The target was an SRPBCC domain-containing protein from Actinomycetes.

Target sequence: MIEIGSRARTLPAPPHVVWESLAEPRRPGARPWLRLLADEVEPRVLTAEKPGQAVWSSLWPSRPEDQIHFALTASRDGGTLLRFTLLTPGEAPDQSKTGHLRRRLNQLLFADLRYSYGQ

Starting minibinder sequence: SEAERRLFEEALRLFRLERRGRITFYQAVRAYDRAAAEYGIDFEDKYLVAADVFERVEEEAEAEAAAQ

Backbone model:
């Protein structure tokens, strides 16, 4: 698979909590956070190894074979360093599309998910 | 809009304090939610403004670390 983009940021929750959010993003009783656009689809959790790894199917119908890989490690003060890596078995998209996909993941994980941990 | 600009400036203040350990993440989000409600910011715009603030604070933290 070819890497399209990758980014890592800390989240204010321990790895097992962040992992549960990724492994079961719609879990009843959890604060909702996964705000998909109208042209996005629910990910399937392809693999999940608590608390350090999870893999999602693509959010984008135009790129159905892309995968989103998550690596989670403990950070200082009980937080999590979350890295997402967007991968494709096919051709990488152009720069404009790549930018959009990365921006969407950044919004979902490092804004919406992060925000949910303060609610 | 003017309301969104005001919210962005207040949020920068809150999340800069949080980054420096002066308040908790929970305290910053609660204060942000109160400000958003006070300024009449709708539900979706609140999350968009927050995303911009988080990115700005992360960029500042990276720049500060690189300068050391």
């Amino acid at each position: 698979m070819i890497e399209i983009g990758s980014r890592a940021r800390t989240l204010p929750a321990p790895p097992h909590v962040v992992w549960e959010s990724l492994a079961e993003p719609r879990r009843p009783g959890a604060r909702p956070w996964l705000r998909l656009l109208a042209d996005e689809v629910e990910p399937r959790v392809l693999t999940a190894e608590k608390p350090g790894q999870a893999v999602w199917s693509s959010l984008w119908p135009s790129r159905p074979e892309d995968q989103i890989h998550f690596a989670l490690t403990a950070s200082r003060d009980g937080g999590t360093l979350l890295r997402f890596t967007l991968l494709t078995p096919g051709e990488a998209p152009d720069q404009s599309k790549t930018g959009h996909l990365r921006r969407r993941l950044n919004q979902l994980l490092f804004a919406d998910l992060r925000y949910s941990y303060g609610q | 809009s003017e309301a969104e600009r005001r919210l962005f400036e207040e949020a920068l203040r809150l999340f800069r304090l949080e980054r420096r350990g002066r308040i908790t993440f929970y305290q910053a989000v609660r204060a942000y939610d109160r400000a958003a409600a006070e300024y009449g910011i709708d539900f979706e715009d609140k999350y968009l403004v927050a995303a911009d603030v988080f990115e700005r604070v992360e960029e500042e933290a990276e720049a500060e670390a690189a300068a050391q």

All structures and binding outcomes described here were computed, and none rested on an experimental measurement.

## Variant 1: Phe54 to Tyr

Phe54, in the binder's third helix, lay against target Ala111 and Arg114 and was changed to Tyr. The variant was predicted to bind far more weakly than the starting design, which remained the parent sequence. No reliable model of the complex emerged, but the added hydroxyl may have been difficult to accommodate against the target helix.

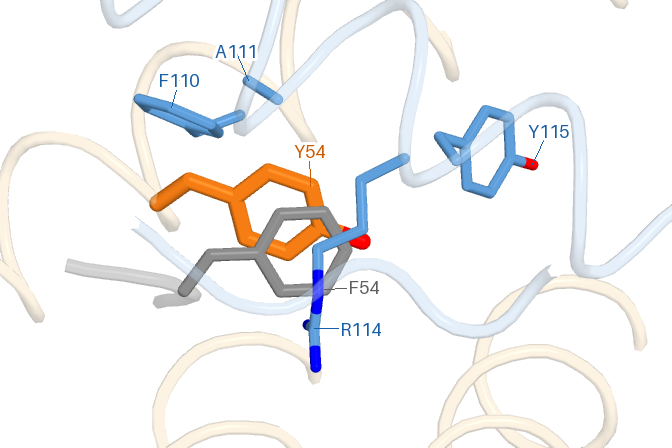
Phe54 to Tyr, with the old side chain in gray, the new one in orange, and target Phe110, Ala111, Arg114 and Tyr115 in blue. Throughout, dashed lines are the polar contacts of just the one model drawn; some don't hold up in repeat predictions, and the text doesn't count them.

## Variant 2: Asp33 to Val

In the binder's second helix, Val replaced Asp33, which touched and hydrogen-bonded to target Tyr115. This substitution was expected to reduce affinity sharply and was not kept. The binder could not be placed with confidence, plausibly because a nonpolar side chain could not supply the hydrogen bond.

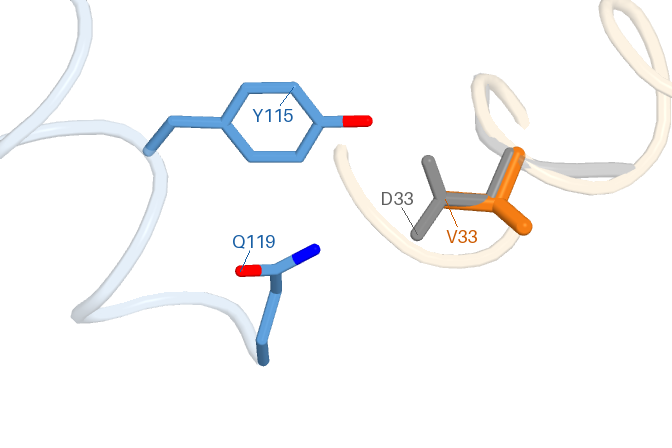
Asp33 to Val, superimposed on the parent's pose, with target Tyr115 and Gln119.

## Variant 3: Tyr32 to Met, Ala51 to Leu and Phe54 to Met

This variant combined Tyr32 to Met, Ala51 to Leu and Phe54 to Met. Binder Tyr32 had contacted target Tyr115, Ala51 had grazed target Gln107 and Ala111, and Phe54 had rested on Ala111 and Arg114. Much weaker binding was predicted, and the parent sequence stood. No dependable binding geometry was found. The loss of aromatic packing may have mattered, although no single substitution could be blamed.

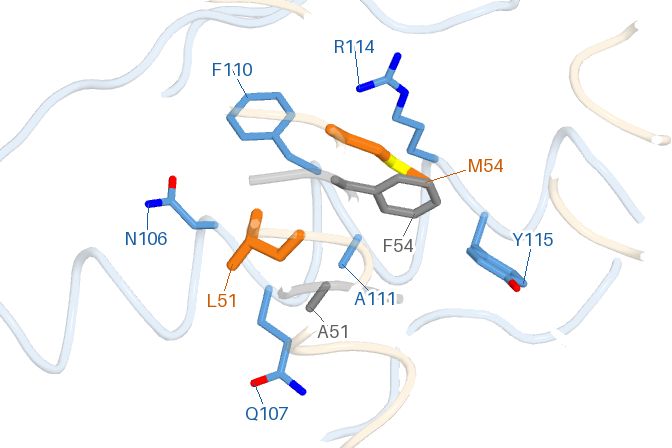
Phe54 to Met and Ala51 to Leu, near target Gln107, Ala111, Arg114 and Tyr115.

## Variant 4: Ala50 to Leu

Ala50, a third-helix binder residue touching target Tyr115, was enlarged to Leu. Predicted affinity was essentially unchanged, so the parent sequence was retained. Leu50 still met Tyr115, but binder Tyr32 and Lys46 no longer did, and binder Tyr47 lost its hydrogen bond to target Gln119. The larger side chain appeared to redistribute packing without a net gain.

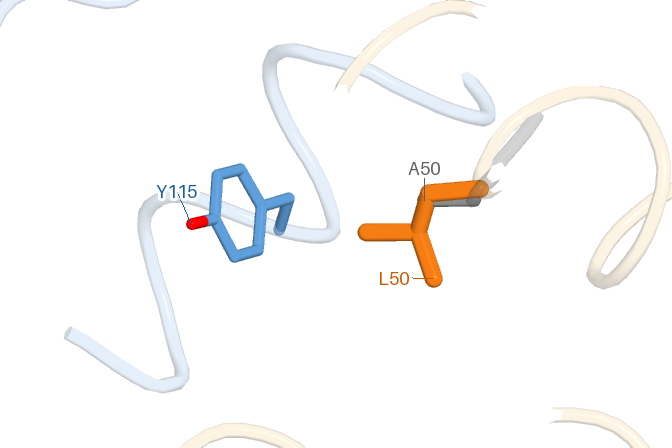
Ala50 to Leu, beside target Tyr115.

## Variant 5: Tyr47 to Lys

Lys was substituted for Tyr47 in the binder's third helix, where the tyrosine had hydrogen-bonded to target Arg35 and Gln119 and leaned on Arg35 and Tyr115. The variant was predicted to bind about as tightly as the parent sequence and was not adopted. Lys47 formed a salt bridge with target Asp112 but sat near the like-charged Arg35. Binder Glu55 gained a salt bridge to target Arg9, while binder Asp33 and Lys46 stopped packing against Tyr115. These gains and losses probably offset one another.

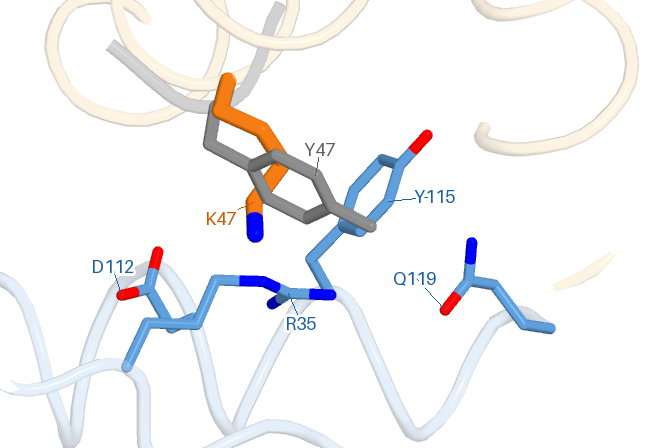
Tyr47 to Lys, with target Arg35, Asp112, Tyr115 and Gln119.

## Variant 6: Phe54 to Arg

Binder Phe54, whose ring met target Ala111 and Arg114, was exchanged for Arg. A large reduction in affinity was expected, and Phe was kept. Modelling gave no trustworthy complex, but replacing a hydrophobic ring with a positive charge next to target Arg114 was a likely cause.

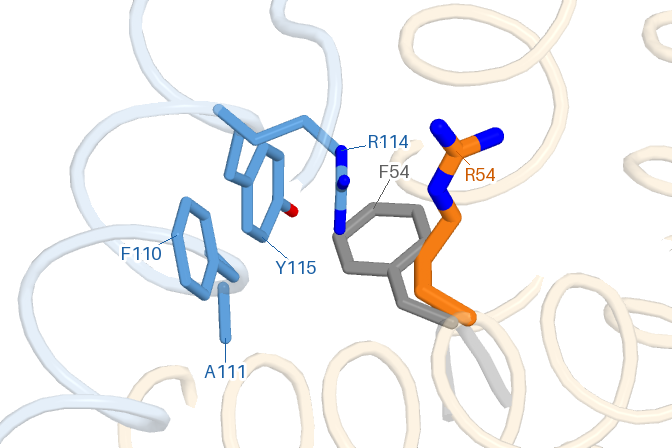
Phe54 to Arg, overlaid on the parent's pose, with target Phe110, Ala111, Arg114 and Tyr115.

## Variant 7: Tyr47 to Trp

Trp took the place of binder Tyr47, which had engaged target Arg35, Tyr115 and Gln119. This variant was predicted to bind more weakly and was set aside. Trp47 lay against target Trp33, Arg35, Asp112 and Tyr115 but lacked the tyrosine's hydrogen bonds. Binder Glu44 gained a salt bridge to Arg35, and binder Asp33 gained a hydrogen bond to Gln119 while losing its packing against Tyr115. The contacts did not clearly explain the decline, though the bulky, rigid indole may have fitted poorly.

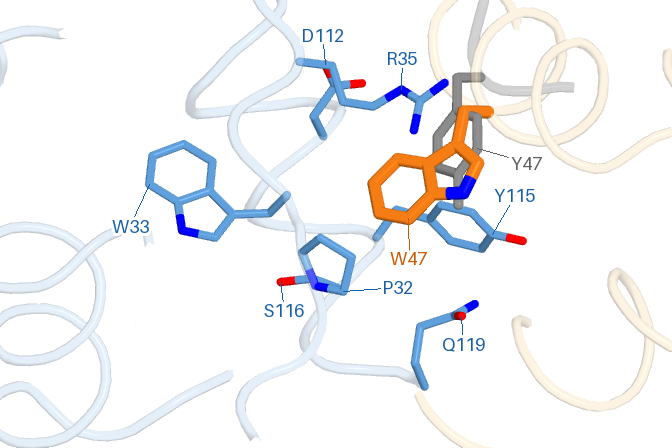
Tyr47 to Trp, among target Trp33, Arg35, Asp112, Tyr115 and Gln119.

## Variant 8: Ile41 to Val

Ile41, in a binder loop with no persistent target contact, was shortened to Val. The substitution was expected to leave affinity much as it was and was not carried forward. Val41 likewise made no lasting contact, consistent with a conservative change away from the interface.

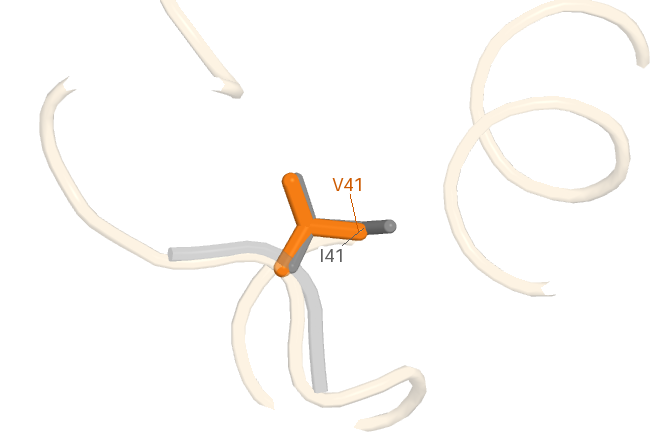
Ile41 to Val, with no target residue near enough to be shown.

## Variant 9: Lys46 to Glu, Asp52 to Lys and Glu55 to Leu

The binder's third helix received Lys46 to Glu, Asp52 to Lys and Glu55 to Leu together. Lys46 had touched target Tyr115, Asp52 had no regular target partner, and Glu55 had formed a salt bridge with target Arg7. The combination was predicted to bind far more weakly, leaving the parent sequence in place. Its position on the target was uncertain. Removal of the Arg7 salt bridge or either charge reversal could have contributed.

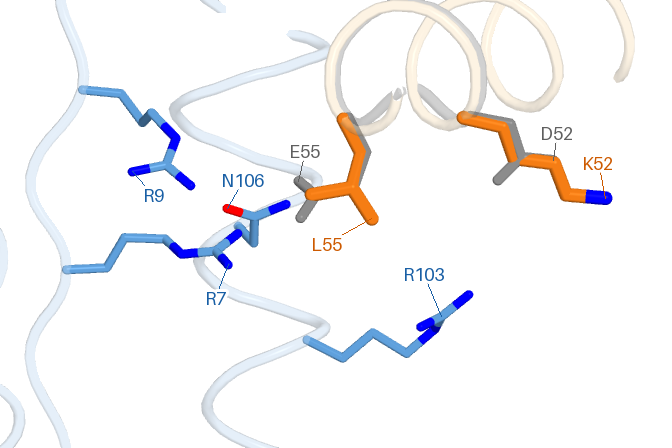
Glu55 to Leu and Asp52 to Lys, superimposed on the parent's pose, with target Arg7, Arg9, Arg103 and Asn106.

## Variant 10: Glu58 to Asp

Glu58, in the binder's third helix, lay against target Arg9 in a salt bridge and was shortened to Asp. This substitution was expected to enhance affinity, and the variant became the parent sequence. Asp58 preserved the interactions with Arg9 and added a salt bridge to target Arg114. The shorter side chain seemingly held its carboxylate where both arginines could reach it.

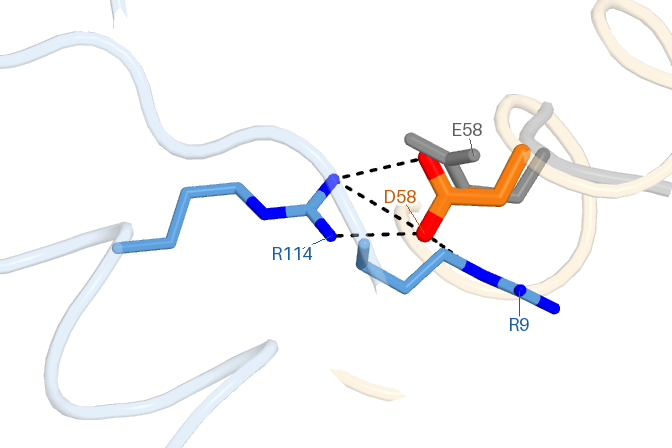
Glu58 to Asp, with target Arg9 and Arg114.

## Variant 11: Tyr26 to Arg

In the binder's second helix, Tyr26 rested on target Gly118 and was replaced by Arg. The variant was predicted to bind more tightly, so Arg26 joined Asp58 in the parent sequence. Arg26 touched the same glycine and found no new partner, leaving the improvement unexplained by the contacts.

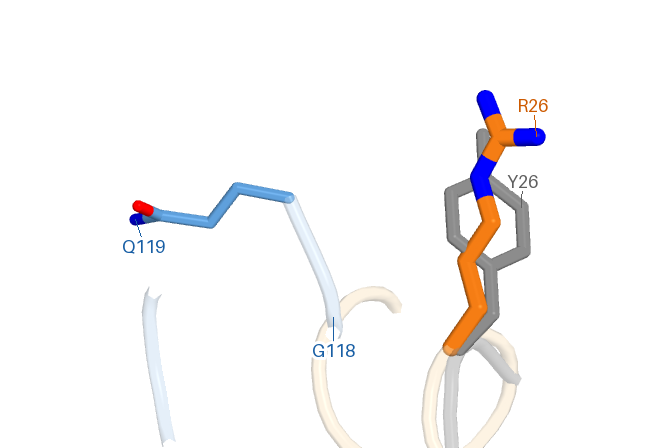
Tyr26 to Arg, beside target Gly118 and Gln119.

## Variant 12: Ala50 to Leu

Binder Ala50, still in contact with target Tyr115, was changed to Leu in the updated parent sequence. No appreciable shift in affinity was predicted, and Ala was retained. Leu50 again met Tyr115, with the same losses at binder Tyr32, Lys46 and Tyr47 as in variant 4. This time Lys46 gained a hydrogen bond to Tyr115, and Tyr47 reached target Asp112, in what was apparently another even exchange.

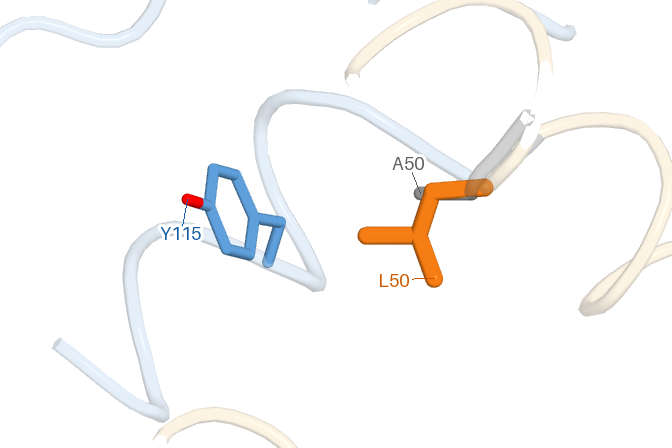
Ala50 to Leu, next to target Tyr115.

## Variant 13: Phe25 to Trp, Tyr47 to Trp and Leu48 to Pro

Phe25 to Trp, Tyr47 to Trp and Leu48 to Pro were introduced together. Phe25, in the binder's second helix, had nestled among target Pro12, Arg114, Tyr115, Tyr117 and Gly118. Binder Tyr47 had engaged target Arg35, Tyr115 and Gln119 and made a backbone hydrogen bond to Gln107, which binder Leu48 only brushed. The set was expected to reduce affinity greatly and was discarded.

Trp25 retained only Pro12 and Arg114, hydrogen-bonding to the latter's backbone. Trp47 met target Arg35, Asp112 and Tyr115 without hydrogen bonds, Pro48 made no stable contact, and binder Asp33 and Lys46 lost their packing against Tyr115. Trp47 had already been unfavorable alone; crowding by Trp25 or distortion of the third helix by proline may have added to the cost.

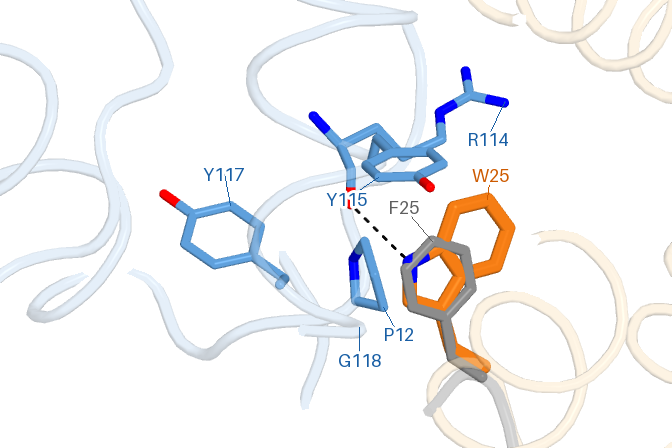
Phe25 to Trp, among target Pro12, Arg114, Tyr115, Tyr117 and Gly118.

## Variant 14: Ala51 to Tyr

Ala51, which only skimmed target Gln107 and Ala111 from the binder's third helix, was changed to Tyr. Predicted binding was comparable to that of the parent sequence, which was kept. Tyr51 spread across target Arg103, Asn106, Gln107 and Ala111, and binder Lys46 gained a hydrogen bond to target Tyr115. The cost of displacing water from this largely polar patch may have cancelled the benefit of broader contact.

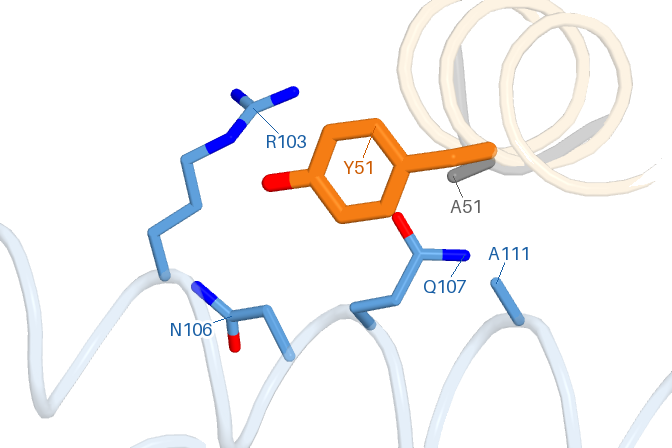
Ala51 to Tyr, with target Arg103, Asn106, Gln107 and Ala111.

## Variant 15: Phe54 to Gln

Gln replaced binder Phe54, which in this parent sequence contacted target Ala111, Arg114 and Tyr115. The variant was predicted to bind much more weakly and was dropped. Gln54 touched Ala111 and hydrogen-bonded to its backbone and to Arg114, but no longer packed against Tyr115; neither did binder Asp33 or Lys46. Among other shifts, binder Glu55 switched its salt bridge from target Arg7 to Arg103, and binder Glu18 paired with Arg114. New polar interactions apparently could not make up for the nonpolar phenyl ring.

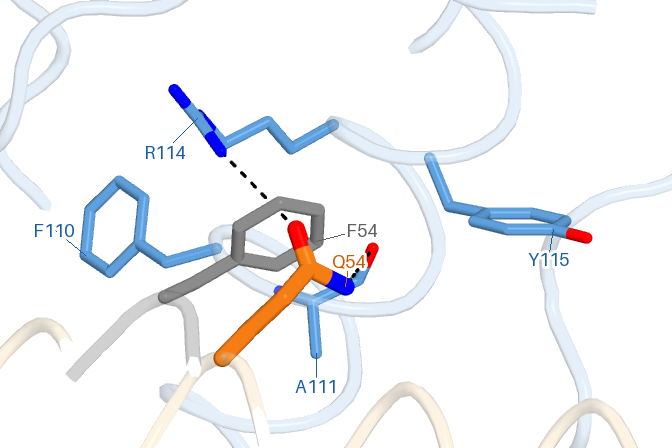
Phe54 to Gln, near target Phe110, Ala111, Arg114 and Tyr115.

## Variant 16: Tyr47 to Met, Ala50 to Leu and Glu59 to Arg

This variant carried Tyr47 to Met, Ala50 to Leu and Glu59 to Arg, all in the binder's third helix. Tyr47 had interacted with target Arg35, Gln107, Tyr115 and Gln119, Ala50 had touched Tyr115, and Glu59 had no consistent target contact. Together the substitutions were expected to enhance affinity, and all entered the parent sequence.

Met47 kept the backbone hydrogen bond to Gln107 and lay against target Asp112 and Tyr115. Leu50 also met Tyr115, while Arg59 had no steady partner on the target. Binder Phe25, Tyr32 and Lys46 ceased to pack against Tyr115, although Lys46 now hydrogen-bonded to it. Because Leu50 alone had been neutral, flexible Met may have complemented it around Tyr115, but the effects of Met47 and Arg59 were never isolated.

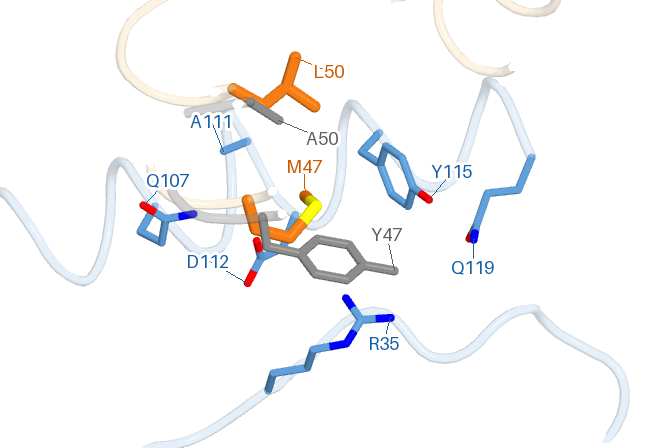
Tyr47 to Met and Ala50 to Leu, with target Arg35, Gln107, Asp112, Tyr115 and Gln119.

## The resulting design and the target's preferences

Variant 16 was the best design overall and was predicted to bind far more tightly than the starting design, with a confidently modelled interface. It contained Tyr26 to Arg, Tyr47 to Met, Ala50 to Leu, Glu58 to Asp and Glu59 to Arg.

Final minibinder sequence: SEAERRLFEEALRLFRLERRGRITFRQAVRAYDRAAAEYGIDFEDKMLVLADVFERVDREAEAEAAAQ

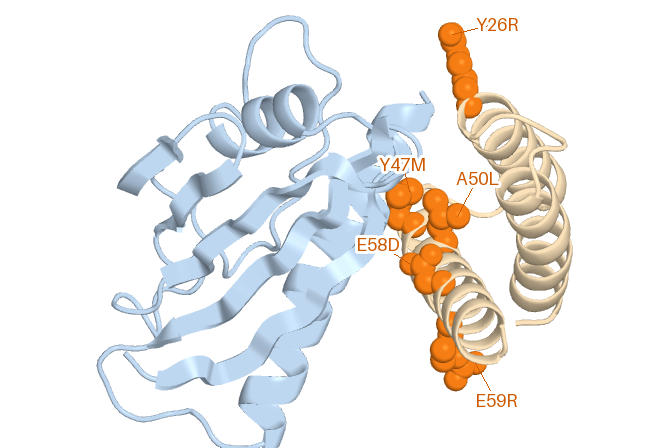
The final complex, with the target in pale blue, the binder in pale orange and the side chains that differ from the start as orange spheres.

The predictions favored a binder that surrounded target Tyr115 with nonpolar side chains, here Val29, Phe43, Met47 and Leu50, and offered it hydrogen bonds from Asp33 and Lys46. Nearby, they favored Phe at binder position 54, against target Ala111 and Arg114, while binder Phe25 covered target Pro12, Arg114, Tyr117 and Gly118. Acidic binder residues matched the target's arginines: Glu55 paired with Arg7, Glu62 with Arg9, and Asp58, preferred over Glu, with Arg9 and Arg114. Arg was preferred to Tyr at binder position 26, whereas extra bulk at 50 or 51 alone brought no predicted benefit.

The clearest changes to avoid, according to the predictions, were polar or charged replacements for Phe54, even Tyr, along with Val in place of Asp33 and, less severely, Trp at position 47. Trp25, Pro48 and removal of the Glu55 charge also warranted caution, although each appeared only within an unfavorable combination.